Designing a minibinder against UPF0231 protein DLR70_12980

The target was the Vibrio UPF0231 protein DLR70_12980.

Target sequence: MEFEFIKNTLLGEYAVRCNMEHQIVGRWLQEEIGQDLDKLNQVLVLIDKAEQSPAQEFLWTGREISLLVQGDEITVQDNALAYESEHELETDFALYDSESIAACGREDFVALLTQWQSFIQNQGRL

Starting binder: SLQEARLRAEQVMRAIEEAGLSEYTQNRLYERAEIKFGAGNPDAIDVYMTKLVADLAVYMKPLRAQ

A model of the two together, with the target as the first chain:
Amino acid sequence: MEFEFIKNTLLGEYAVRCNMEHQIVGRWLQEEIGQDLDKLNQVLVLIDKAEQSPAQEFLWTGREISLLVQGDEITVQDNALAYESEHELETDFALYDSESIAACGREDFVALLTQWQSFIQNQGRL
Amino acid sequence: SLQEARLRAEQVMRAIEEAGLSEYTQNRLYERAEIKFGAGNPDAIDVYMTKLVADLAVYMKPLRAQ
């Protein structure tokens, strides 16, 4: 997974860009976490719990985008697109949804989160 | 009619706002509807989207309250 952090100094906004297969991961980080480091820490704690209990699934429910964490795999999924897929079971719509769902390894996801935290804390320095 | 189409579009936009859907997710939902019904069938797409987004507004309301 490759990622880039962007600060728009004109608008004071932060953006996250990921590679094509992980675009939803960038959206999740930018829009569900943003600069809320308490939420970021909650996710890190959840990921650590999942490593300690690899048979158990852990859910982090976002407003638009949620995480499913099991063992060393994090699945990122759009809530609305998942809802539509579940209620359209007799269609092939799931075949088109690589942008609405992505899987990421624990190590890559933790690296993303820790580097985002460092980026935000350094840019928030006066 | 044009008036019916306008009222339907306003209902979809209101439901999108109530569901808290980003422009990205809205675009993806329309794109999937175009695949399902064909881009040449805007009336069918509008009917489908009106119902879907109304259902989503109900489904996502508790998620937004967290």

All structures and binding outcomes here were computer predictions, not measurements.

The Y24E mutant was predicted to bind far worse than the starting design, which remained the template, the best design so far. The binder's Tyr24 had rested against target Arg27 and hydrogen-bonded to target Glu99. The mutant could not be placed reliably, but losing the ring and putting an acid beside Glu99 may both have hurt.

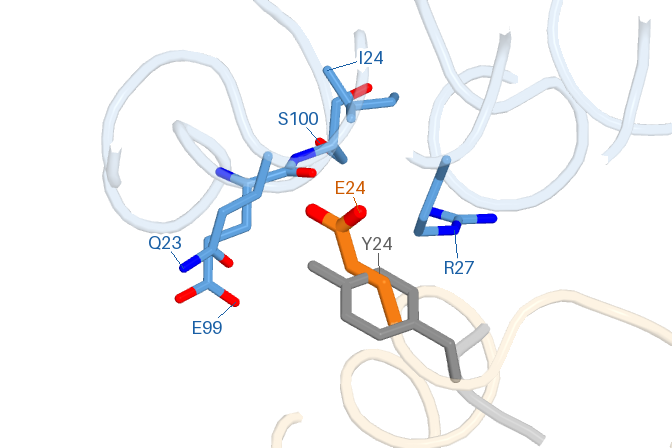
Y24E overlaid on the earlier pose, with the old side chain gray, the new one orange and target residues, including Arg27 and Glu99, blue. Here and below, any dashes link polar atoms that lie close in one sampled model; the text goes by what most predictions agree on, which may be fewer bonds.

With L21D, predicted engagement was severely impaired. Leu21, in a binder loop, had only grazed target Glu64 and Ala80. The mutant's placement was uncertain, though a new negative charge near Glu64 was a plausible cause.

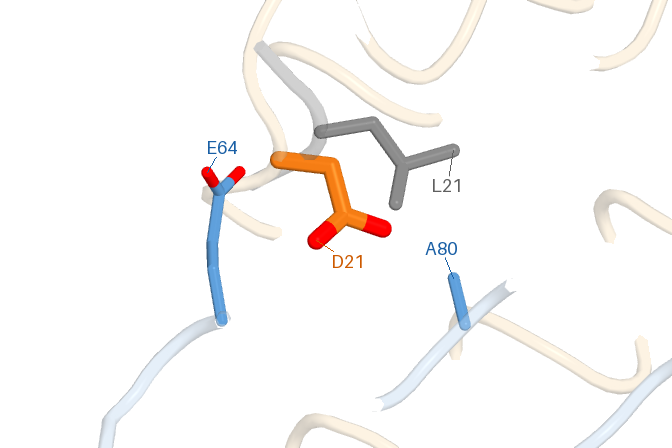
L21D overlaid on the earlier pose, with target Glu64 and Ala80.

According to the model, L52R likely diminished binding. Leu52, on the binder's third helix, had lain against target Glu84. Arginine could in principle pair with that acid, but no dependable arrangement emerged, suggesting that the spot suited a compact nonpolar side chain.

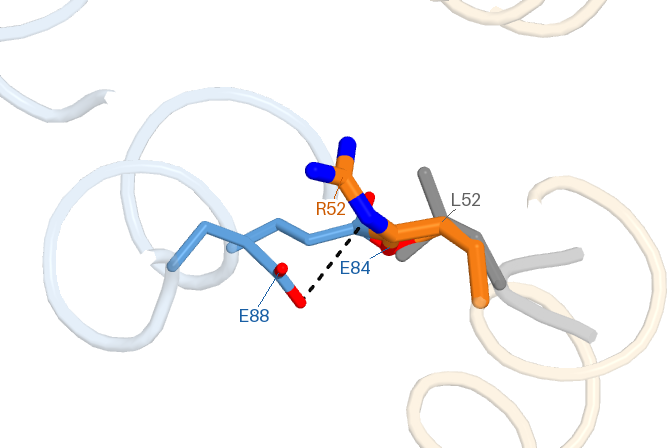
L52R with target Glu84 and Glu88.

The modelled grip of the V47A mutant tightened, and it became the template. Neither valine nor alanine at this third-helix position kept a lasting contact with the target, so contacts did not explain the gain. Alanine's greater preference for helices may have helped.

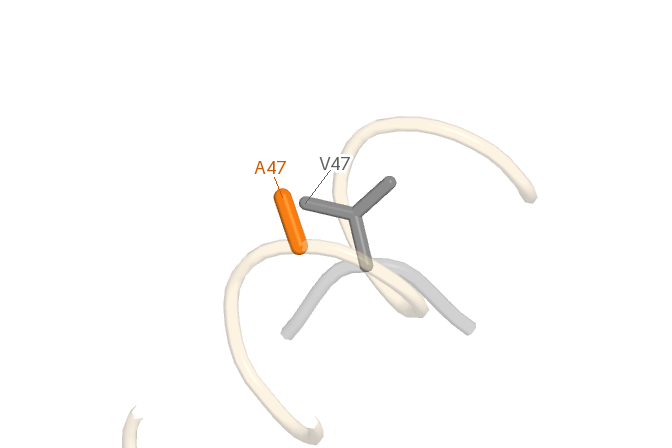
V47A, with no target residue close enough to draw.

The mutant combining G20E and Y24R was predicted to bind more strongly than the template, and both swaps were kept. In the binder's loop, Gly20 had brushed target Glu64, while Glu20 found no steady partner. On the second helix, Arg24 still leaned on target Arg27 despite their like charges, and formed a salt bridge with target Glu99. The binder also gained packing contacts elsewhere and a bridge from its Arg64 to target Glu64. A positive charge near Glu99 fitted the lesson of Y24E, but neither swap could be credited alone.

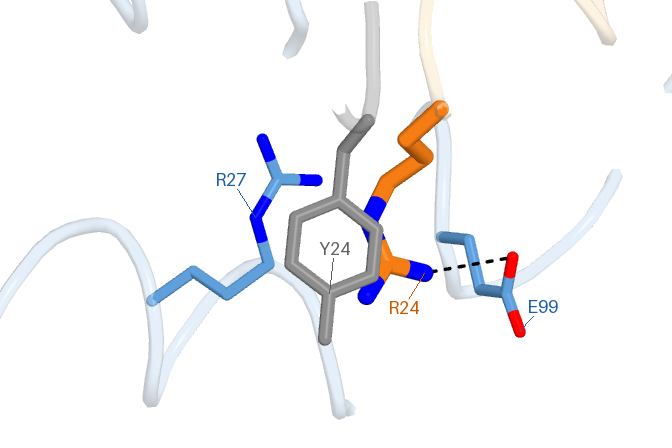
Y24R with target Arg27 and Glu99.

The computed effect of P62A was improved engagement, making this mutant the template. Position 62 of the binder had no stable target contact before or after, but removing a proline may have relaxed the third helix. The binder's Glu20 gained a salt bridge with target Arg63, while binder Arg64 traded its bridge for a hydrogen bond to the Arg63 backbone, bringing like charges close. The recently gained packing contacts were lost.

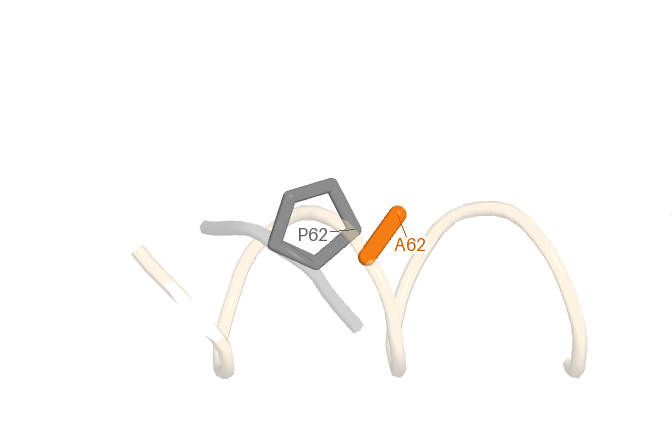
P62A with the old binder overlaid on the new pose and no target residue close enough to draw.

The R24K mutant performed on par with the template in the predictions and was not kept. By now the binder's Arg24 contacted only target Arg27, which lysine scarcely reached. New hydrogen bonds to Arg27 from binder Ser22 and Thr25 may have compensated.

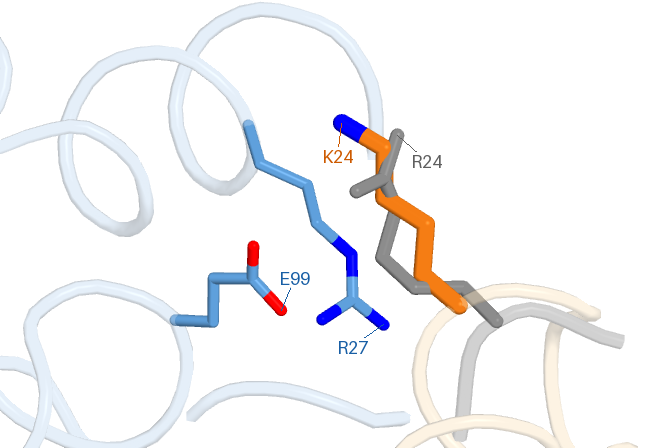
R24K with target Arg27 and Glu99.

When the binder took on R64E, its expected engagement was greatly impaired. Its Arg64, at the end of the third helix, had packed against target Arg63 and hydrogen-bonded to its backbone. Glutamate held no lasting contact despite its complementary charge, so those interactions apparently outweighed the repulsion between arginines.

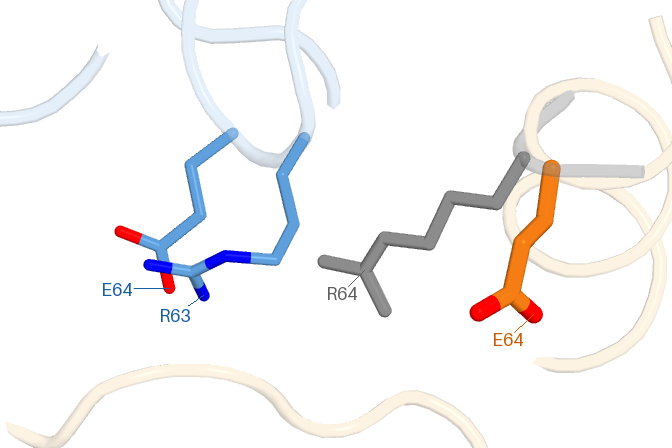
R64E with target Arg63 and Glu64.

The model indicated that L21I with L63S likely diminished binding. The binder's Leu63 had nestled against target Thr61 and Asn79, whereas the small, polar serine only skimmed Thr61. Binder position 21 stayed marginal, shifting from target Ala80 to Glu64. Lost leucine packing was a reasonable explanation, though the swaps were not tested separately.

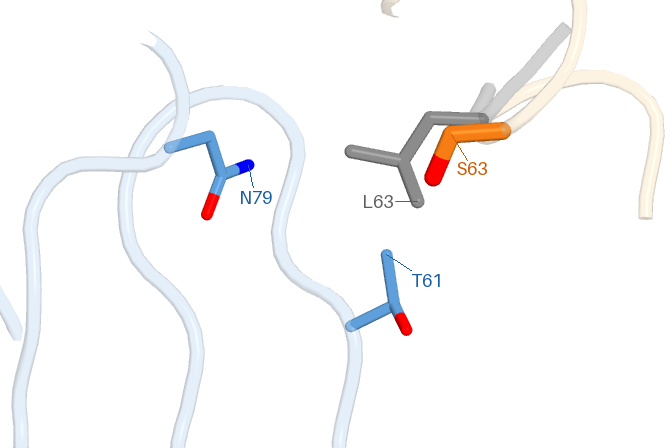
L63S with target Thr61 and Asn79.

With L21I and R32Y together, the predicted grip loosened sharply. Arg32, on the binder's second helix, had formed a salt bridge with target Glu84, hydrogen-bonded to target Ser85, Ser100 and the Leu81 backbone, and packed against target Leu81 and Phe93. Tyrosine offered only packing, on target Leu81 and Leu95. Losing that polar network probably mattered most, although binder Ile21, again just grazing target Glu64, may have contributed.

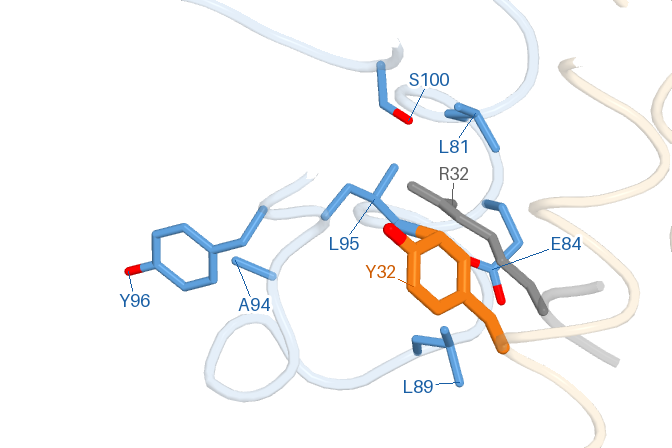
R32Y with target residues including Leu81, Glu84, Leu95 and Ser100.

The K36R mutant was computed to bind about as strongly as the template, which stayed unchanged. Lys36, on the binder's second helix, had no steady partner in the template. Arginine hydrogen-bonded to the backbone of target Glu88 and touched target Leu89, but these extra contacts brought no clear benefit.

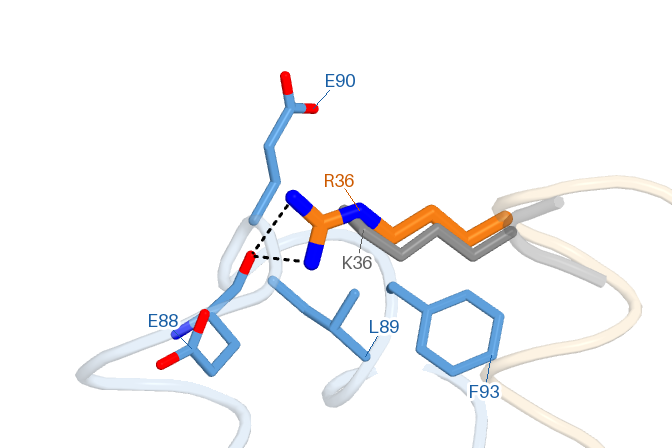
K36R with target Glu88, Leu89, Glu90 and Phe93.

The joint effect of R28G and L52I was reduced engagement in the model. The binder's Arg28 had packed against target Leu81 and paired with target Asp97, while glycine retained only a faint touch on Leu81 and may have destabilized the second helix. Binder Ile52 kept leucine's contacts with target Tyr83 and Glu84 and added Glu88. That pointed toward the glycine without isolating it.

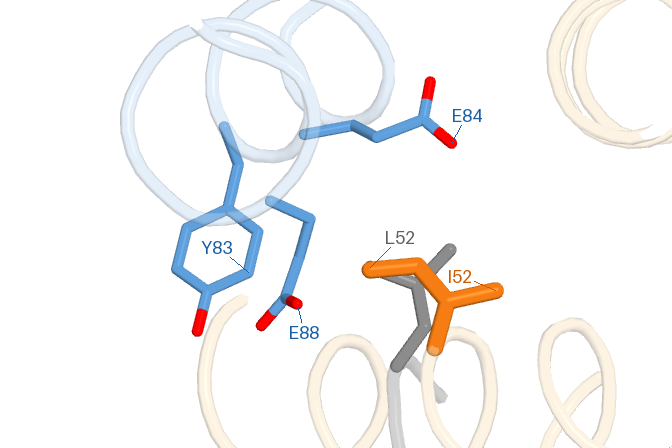
L52I with target Tyr83, Glu84 and Glu88.

The Y48F mutant performed worse than the template in the predictions. Tyr48, on the binder's third helix, had hydrogen-bonded to target Glu84 and rested on target Glu88. Phenylalanine, which lacks only the hydroxyl, hardly reached Glu84, suggesting that the hydrogen bond mattered. A new salt bridge from binder Arg32 to target Asp97 did not make up the difference.

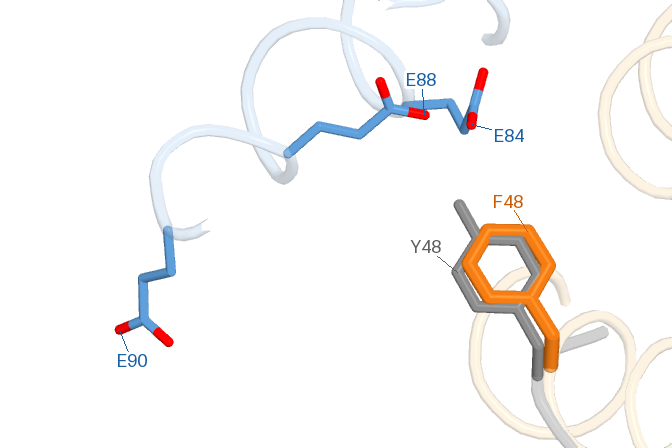
Y48F with target Glu84, Glu88 and Glu90.

With R28K, predicted engagement was preserved, and the template stayed as it was. The binder's Lys28 kept the packing on target Leu81 and the bridge to target Asp97, and also paired with target Glu99. Either long, positive side chain seemed to suit this acidic patch.

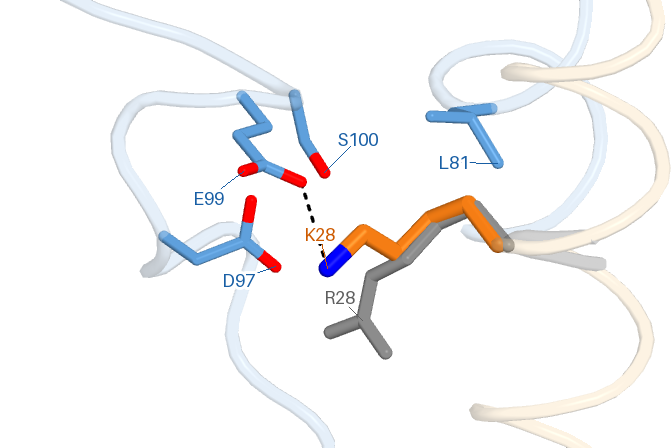
R28K with target Leu81, Asp97, Glu99 and Ser100.

By the model's account, E20D with D55E likely weakened binding. The binder's Asp20 kept the salt bridge to target Arg63. On its third helix, Glu55 retained aspartate's packing against target Tyr83 and added a hydrogen bond to it. The contacts did not explain the decline.

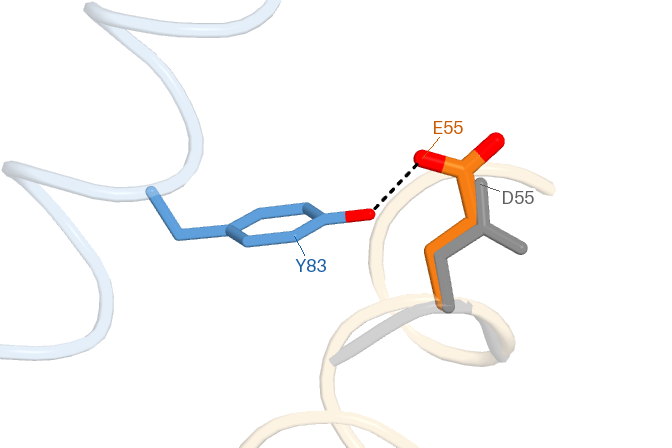
D55E with target Tyr83.

The modelled grip of the mutant carrying K36F and Y59W loosened greatly. The binder's Lys36 had lacked a steady contact, while its Tyr59 had lain against target Tyr83. Bulkier tryptophan may have fitted poorly there, but with two swaps and no trustworthy placement, the cause remained open.

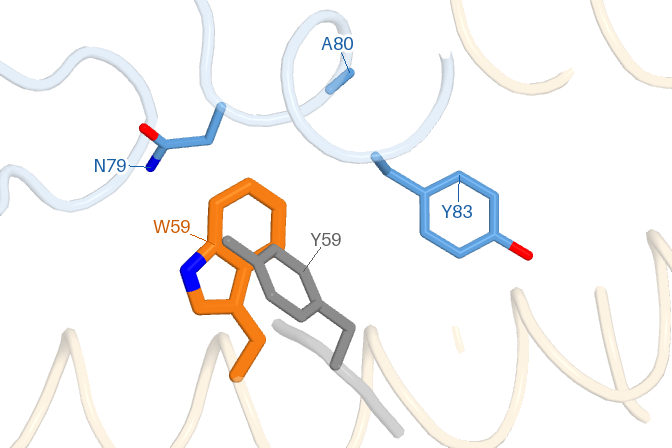
Y59W with target Asn79, Ala80 and Tyr83.

The best design overall carried G20E, Y24R, V47A and P62A. It was predicted to bind far better than the start, with a confidently modelled interface.

Final binder: SLQEARLRAEQVMRAIEEAELSERTQNRLYERAEIKFGAGNPDAIDAYMTKLVADLAVYMKALRAQ

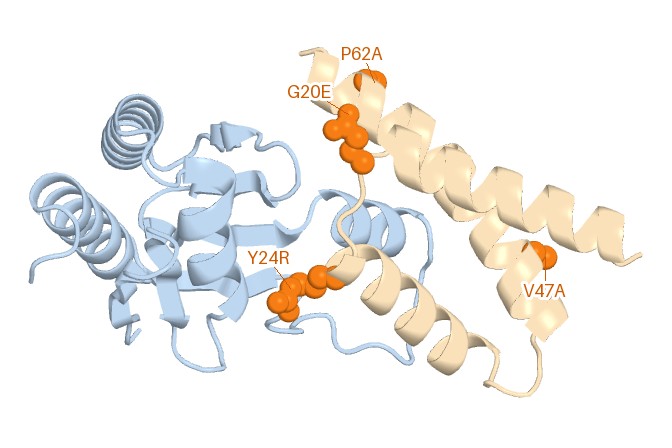
The final complex, with the target pale blue, the binder pale orange and side chains that differ from the start as orange spheres.

The predictions favored a binder that met the target's acidic residues with positive charges and hydrogen bond donors. On the binder, that meant Arg32 and the Tyr48 hydroxyl facing target Glu84, and arginine or lysine at positions 24 and 28. Binder Leu29, Leu52, Leu56 and Tyr59 supplied nonpolar and aromatic packing along the target helix from Ala80 to Glu84. Nearby, binder Leu63 covered target Thr61 and Asn79, while binder Glu20 and Arg64 engaged target Arg63. Away from the contacts, alanine was favored at binder positions 47 and 62.

The predictions disfavored acids at binder positions 21, 24 and 64, arginine at 52 and phenylalanine at 48. Less certainly, because they came in paired swaps, they also argued against glycine at 28, tyrosine at 32, tryptophan at 59 and serine at 63.